# A nanobody against UPF0235 protein H7Z11_02255

The target was UPF0235 protein H7Z11_02255 from Leptolyngbyaceae.

Target sequence: MSILSVKVKPNARQQAMLYEDDGSLTVQLKASPVDGKANQELIQLLAEAFDVPKASVRIKTGSASKLKRIEIDR

Starting nanobody, numbered sequentially: QVQLVESGGRLVQTGGSLRLSCAASGDTSSIVLTGWFRQAPGKEREFVAAISRSGGTTYYADSVAGRFTISRDNAKNTVALQMNSLKPEDTAIYYCAALALPRGSELYPYWGQGTQVTVSS

Modelled complex:
Amino acid sequence: MSILSVKVKPNARQQAMLYEDDGSLTVQLKASPVDGKANQELIQLLAEAFDVPKASVRIKTGSASKLKRIEIDR
Amino acid sequence: QVQLVESGGRLVQTGGSLRLSCAASGDTSSIVLTGWFRQAPGKEREFVAAISRSGGTTYYADSVAGRFTISRDNAKNTVALQMNSLKPEDTAIYYCAALALPRGSELYPYWGQGTQVTVSS
């Protein structure tokens, strides 16, 4: 089980992943932050990028914020 | 540990093409994302492109979308960046970066030493 910090930028034209010097990840998502749509896209994007099932990716803190703590069961 | 070695940077003319390569060695099993960043003189390092471990998903900065293509050669454990339609604004040191997520750990970035790309008018 691994933990990562993710900063989310919703409403982007394209998905993107880049990381910061402090070990956190900045993720651009196409979805709006409304009704958990950005959270759903985030989970899908991380699952695909890290080659794990979607069920292995959980938002542990920050569900309503742009800064999130993500648990990945690996 | 992971070691990354970039190659392919050189001087090219505006409108030209260039292919960069990044070879990864060491304990690569924990790498989940490999990509490229660049830093022009006096500017912050910026994201360019990334590819998932499986090679099935790619990501690009808006400034390079449609011009650059990232790809993975599974047999050689390398990641390549094909850069087409180069502009003077693409001049920078290009860094290969690999994001590792070891079991029970936090995300850890590995960086190459960089390769210089210069696009002349």

All structures and binding effects described here were computed, not measured.

Step 1. In the L99M variant, predicted recognition of the target was poorer than in the running best, here the starting design. The binder's L99, in CDR3, had packed against Y19 on a target strand, and methionine gave no reliable model of the complex. A compact, branched side chain may suit that ring better than a flexible one.

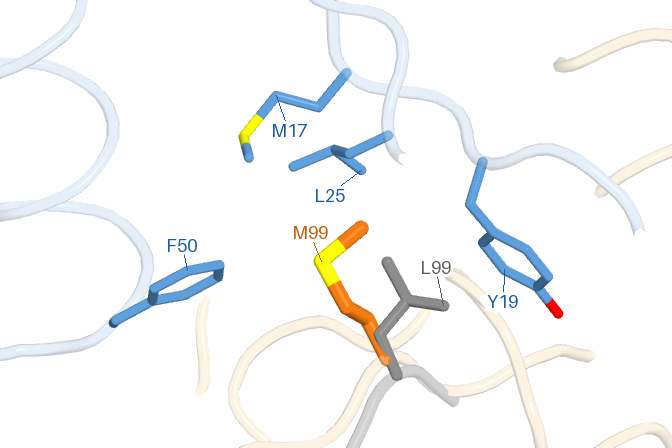
L99M, laid onto the earlier design's pose, near target M17, Y19, L25 and F50, with the old side chain gray, the new one orange and target residues blue. Only one of the repeated predictions is pictured each time, with dashes for its possible hydrogen bonds; the text follows the consensus of the predictions, so the two can differ.

Step 2. V32F+Y59F+R103Q gave stronger predicted binding than the running best and replaced it. In CDR1, F32 reached target A49 as well as F50. In CDR2, F59 added target Q15 and L45 to A16 and M17, while CDR3's Q103 hydrogen-bonded to the backbone of both M1 and R74. Broader nonpolar packing and one less positive charge beside R74 may have outweighed losses elsewhere, including the salt bridge from binder R45 to target D21. No single substitution could be credited.

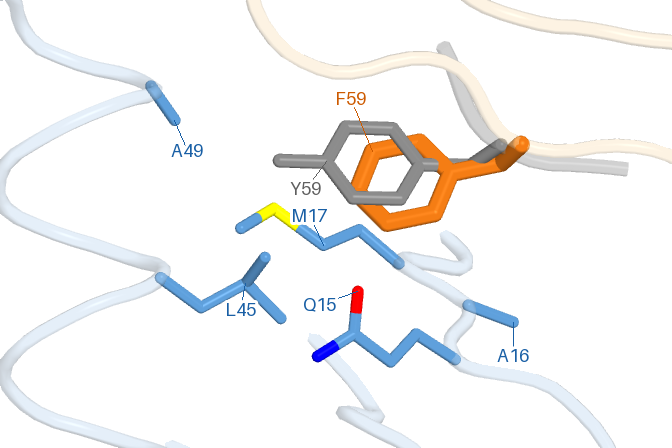
Y59F near target Q15, A16, M17, L45 and A49.

Step 3. The S52H variant was predicted to lose much of its affinity. The small CDR2 serine had rested against A49 on a target helix. With histidine the binder could not be placed reliably, perhaps because a polar ring suited this largely nonpolar spot poorly.

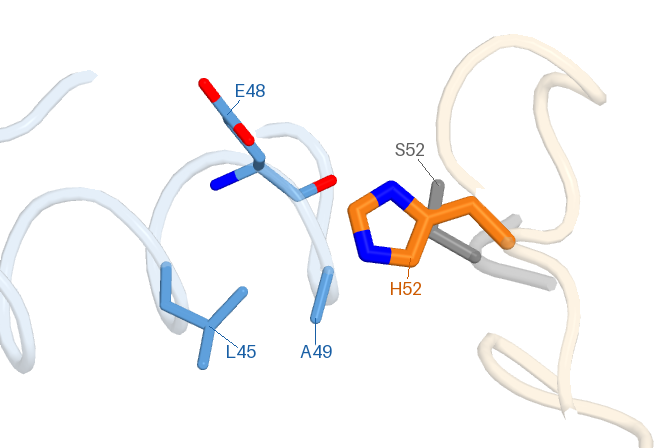
S52H near target L45, E48 and A49.

Step 4. With S54I+L101I+L107E+P109V in place, the target was predicted to be engaged far worse than by the running best. Binder S54 had only grazed the target, but L101 had packed on S2, L4 and F50, L107 on L4, Y19 and L25, and P109 on Y19. No dependable pose emerged. Burying a charge at 107 was one plausible cost among several.

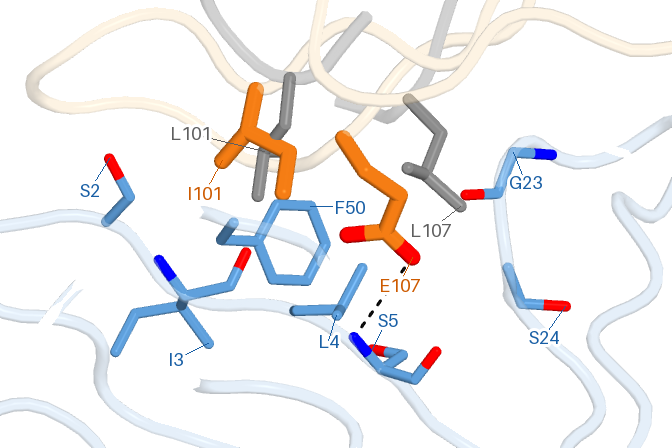
L101I and L107E near target S2, L4, G23, S24 and F50.

Step 5. S30W+L107Y+P109I was predicted to be affinity-reducing, and its pose was uncertain. Binder S30 in CDR1 had hardly met target R74, whereas L107 and P109 both lay against Y19. Larger side chains might have crowded that shared surface.

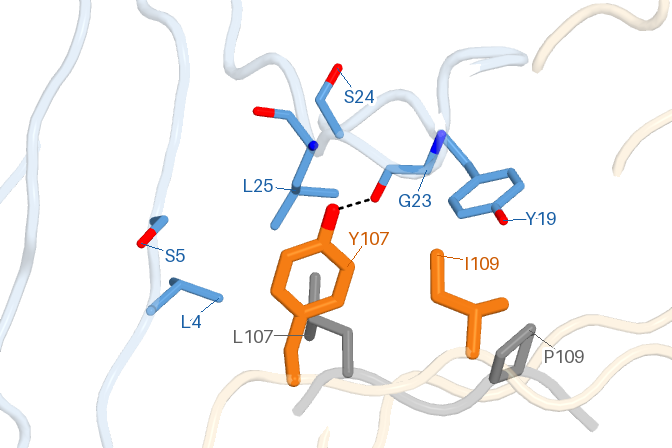
L107Y and P109I near target L4, Y19, G23, S24 and L25.

Step 6. Benchmarked against the running best, F32V+F59Y+E106P+P109A ranked far lower for predicted binding, without a trustworthy pose. It undid both phenylalanines from step 2, probably giving up some of their packing. Binder E106 had made no stable contact, but proline could have reshaped CDR3, and the change at P109 further obscured the cause.

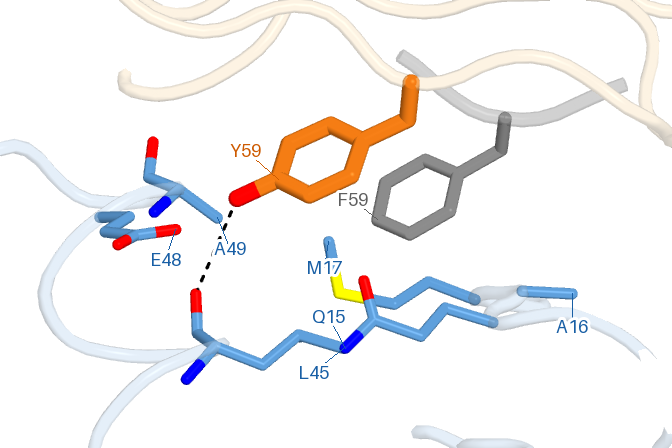
F59Y near target Q15, A16, M17 and L45.

Step 7. In the F59T+L99Y+L101Q+L107Y variant, predicted recognition was far poorer than in the running best. The binder lost the ring covering target Q15, A16, M17 and L45, along with three leucines facing the nonpolar surface of L4, Y19, L25 and F50. No convincing complex was modelled, and the replacements may have been too polar or wrongly shaped.

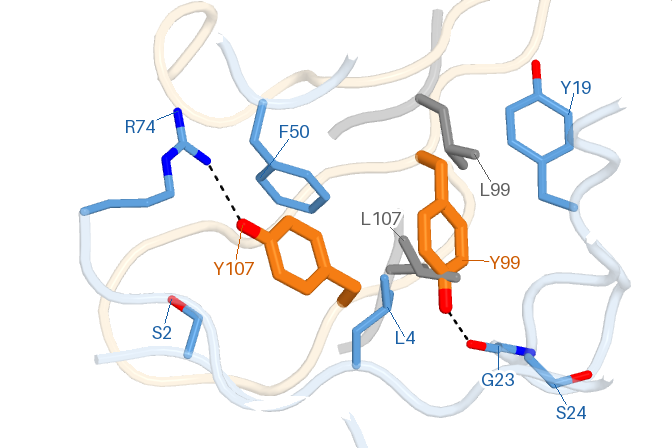
L107Y and L99Y near target S2, L4, Y19 and F50.

Step 8. For S54H+Q103Y+P109Y, predicted binding was much weaker than for the running best. Rings replaced binder S54 at the edge of the interface, Q103 with its hydrogen bonds to the backbone of target M1 and R74, and P109 against Y19. The added bulk may not have fitted, although the pose was too uncertain to tell.

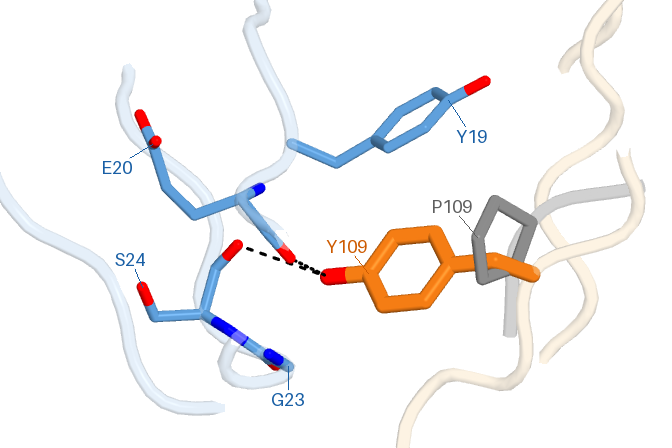
P109Y near target Y19, E20, G23 and S24.

Step 9. The S52F variant gained greatly in predicted affinity and became the running best. Where serine had met only target A49, phenylalanine packed against M17, L45, E48 and A49, spanning a strand and the helix. Binder T57 also gained a backbone hydrogen bond to E48, and Q103 packed on R74. Since histidine had fared badly here, the benefit probably came from a nonpolar ring and not from size alone.

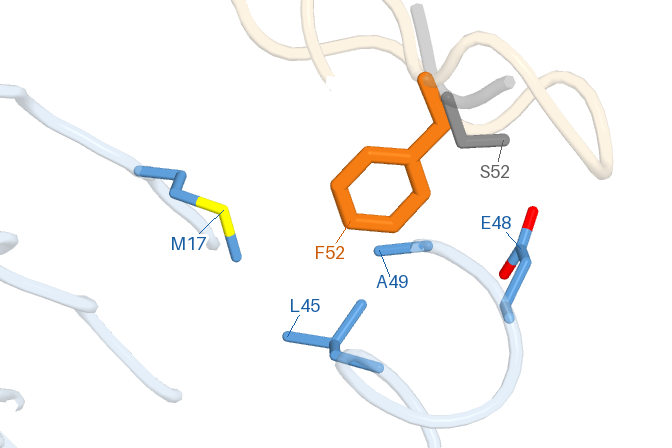
S52F near target M17, L45, E48 and A49.

Step 10. With F52E in place, modelled engagement was far worse than for the running best, and no reliable pose remained. Glutamate would have exchanged the ring's packing on target M17, L45, E48 and A49 for a negative charge beside E48. This strengthened the inference that binder position 52 needed a hydrophobic group.

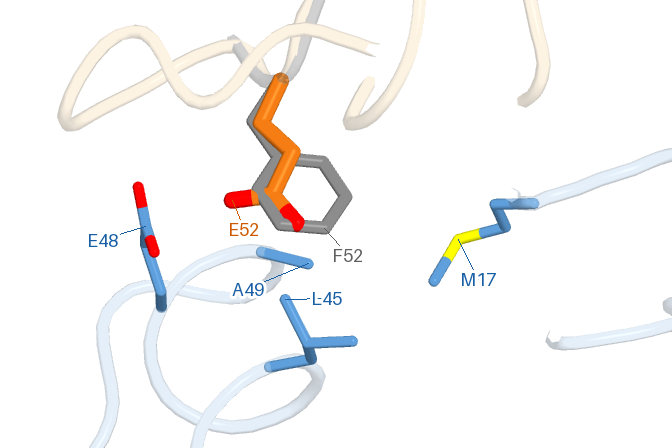
F52E, laid onto the earlier design's pose, near target M17, L45, E48 and A49.

Step 11. F32K+G56H+F59W+L101F was computed to be strongly affinity-reducing. Binder F32 and L101 had both packed on target F50, F59 had covered Q15 to M17, and G56 had just brushed E48. A charge near F50 or crowding by the new rings could have been responsible, but the binder's placement was unresolved.

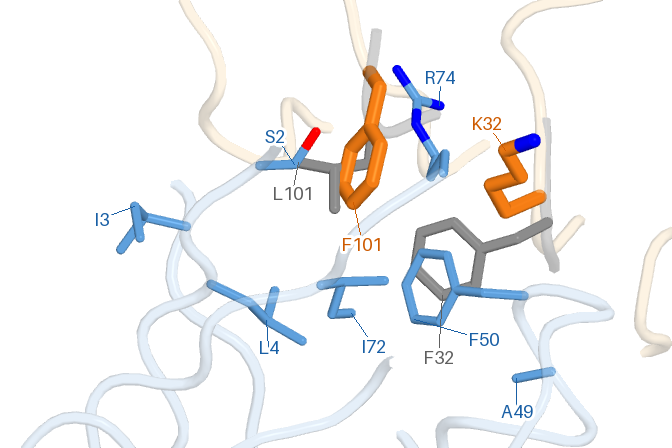
L101F and F32K near target S2, L4, A49, F50 and R74.

Step 12. Against the running best, S54H+F59L+P109M ranked far lower for predicted binding. Binder H54 packed on target D51, L59 kept Q15, A16 and M17, and M109 stayed on Y19. T57 lost its backbone hydrogen bond to E48, but P102 and G104 gained backbone bonds to target S2 and M1. These contacts did not explain so large a drop.

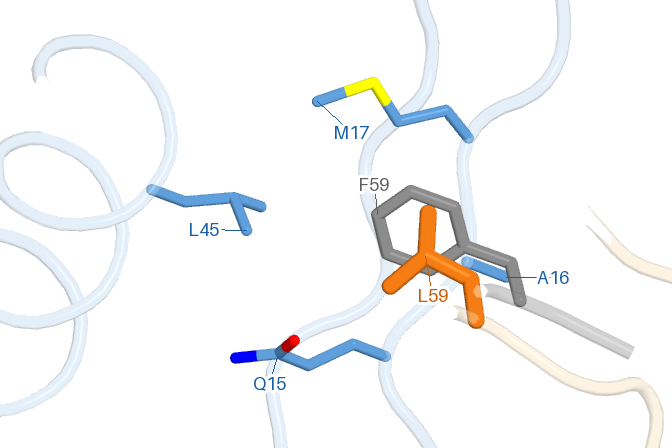
F59L near target Q15, A16, M17 and L45.

Step 13. In the S54E+L99D+Q103W+G104N variant, predicted recognition was much poorer than in the running best, with no credible pose. Binder S54 had lain near target E48 and D51, so glutamate risked repulsion, while aspartate replaced L99's nonpolar contact with Y19. Q103's hydrogen bond to the R74 backbone and the flexibility of G104 near M1 may also have been missed.

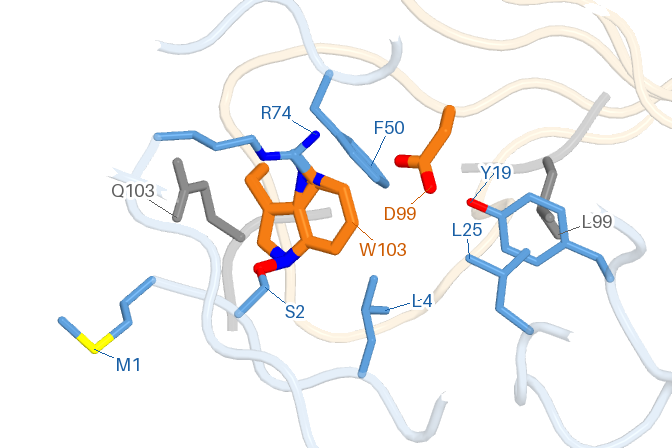
Q103W and L99D near target M1, S2, Y19 and R74.

Step 14. L33H+T57H+Y108S+P109A showed stronger predicted binding than the running best and took its place. In CDR2, T57 had hydrogen-bonded to target E48, whereas H57 bonded to both Q15 and E48 and packed on L45. Binder H33 kept M17, A109 kept Y19, and the previously uninvolved position 108 now grazed Y19. Framework F37 picked up target L18, while F59 let go of M17. Histidine's ability to both pack and hydrogen-bond made 57 a plausible contributor, but it was never tested alone.

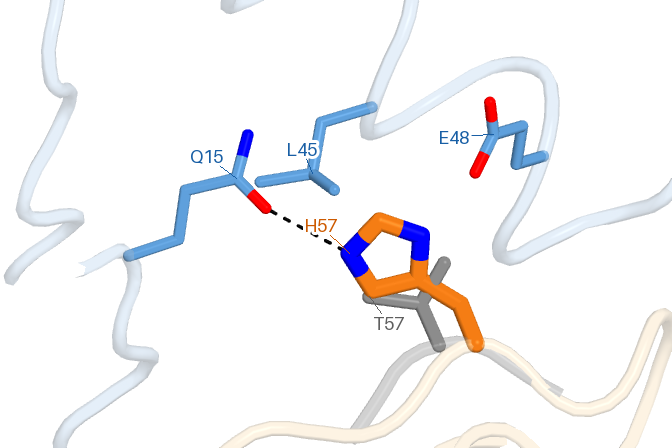
T57H near target Q15, L45 and E48.

Step 15. The F32V+F52S+Q103R variant, which restored three starting residues, suffered a large loss of predicted affinity. Binder V32 still met target F50, but S52 traded packing on M17, L45, E48 and A49 for a hydrogen bond to D51, and R103 scarcely reached R74. H57 lost Q15 and L45, and new contacts elsewhere did not compensate. Given step 9, removing F52 probably accounted for much of the loss.

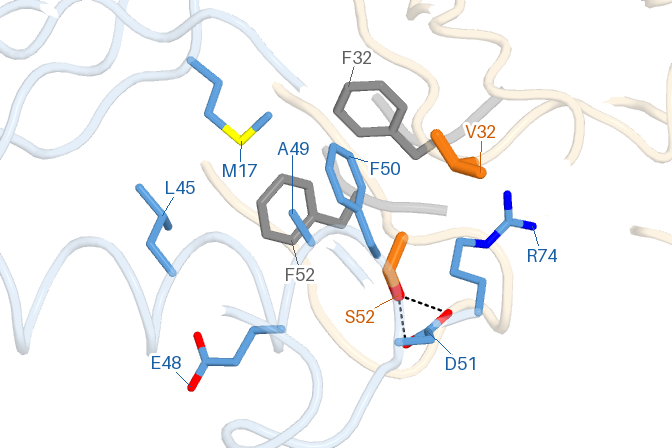
F52S and F32V near target M17, L45, E48, A49 and F50.

Step 16. With H33F in place, the target was predicted to be engaged far worse than by the running best. Both rings packed on target M17, but binder F37 lost L18 and L107 lost L25. Leucine and histidine had each been accommodated at 33, so the larger phenylalanine may have nudged the binder out of position.

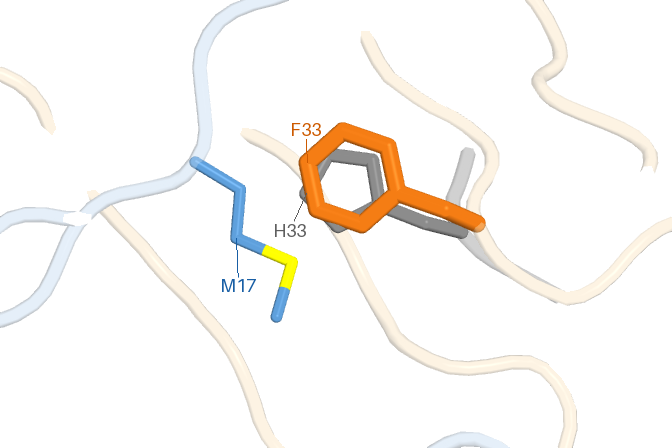
H33F near target M17.

The best design overall came from step 14 and carried V32F+L33H+S52F+T57H+Y59F+R103Q+Y108S+P109A. It was predicted to bind far better than the start, with a confidently modelled interface.

Final sequence: QVQLVESGGRLVQTGGSLRLSCAASGDTSSIFHTGWFRQAPGKEREFVAAIFRSGGHTFYADSVAGRFTISRDNAKNTVALQMNSLKPEDTAIYYCAALALPQGSELSAYWGQGTQVTVSS

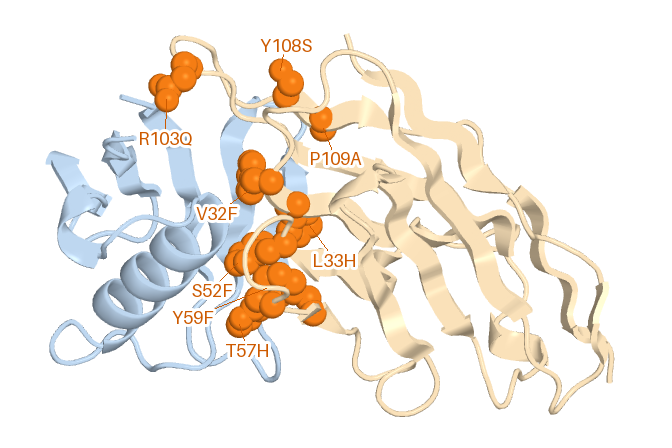
The final complex, with the target pale blue, the binder pale orange and side chains that differ from the start as orange spheres.

For this target, the predictions most clearly favored a nonpolar ring at binder position 52, covering target M17, L45, E48 and A49. They also favored leucine at 99 against Y19, and histidine over phenylalanine at 33 against M17.

Other preferences rested on combined substitutions. These were phenylalanine at 32 against target F50 and at 59 against Q15, A16 and L45, histidine at 57 bridging Q15 and E48, and neutral glutamine at 103 beside R74. In CDR3, they included leucines at 101 and 107 over target L4, L25 and F50, and a small residue at 109 against Y19. Binder F37 and F47 on target L18, and a salt bridge from binder D62 to target R13, completed the modelled interface but were never varied.

The predictions argued against polar or charged side chains at 52 and, less directly, against charges on the nonpolar patches or extra bulk around Y19. Substitutions that disturbed several packed CDR3 positions at once consistently lowered predicted binding.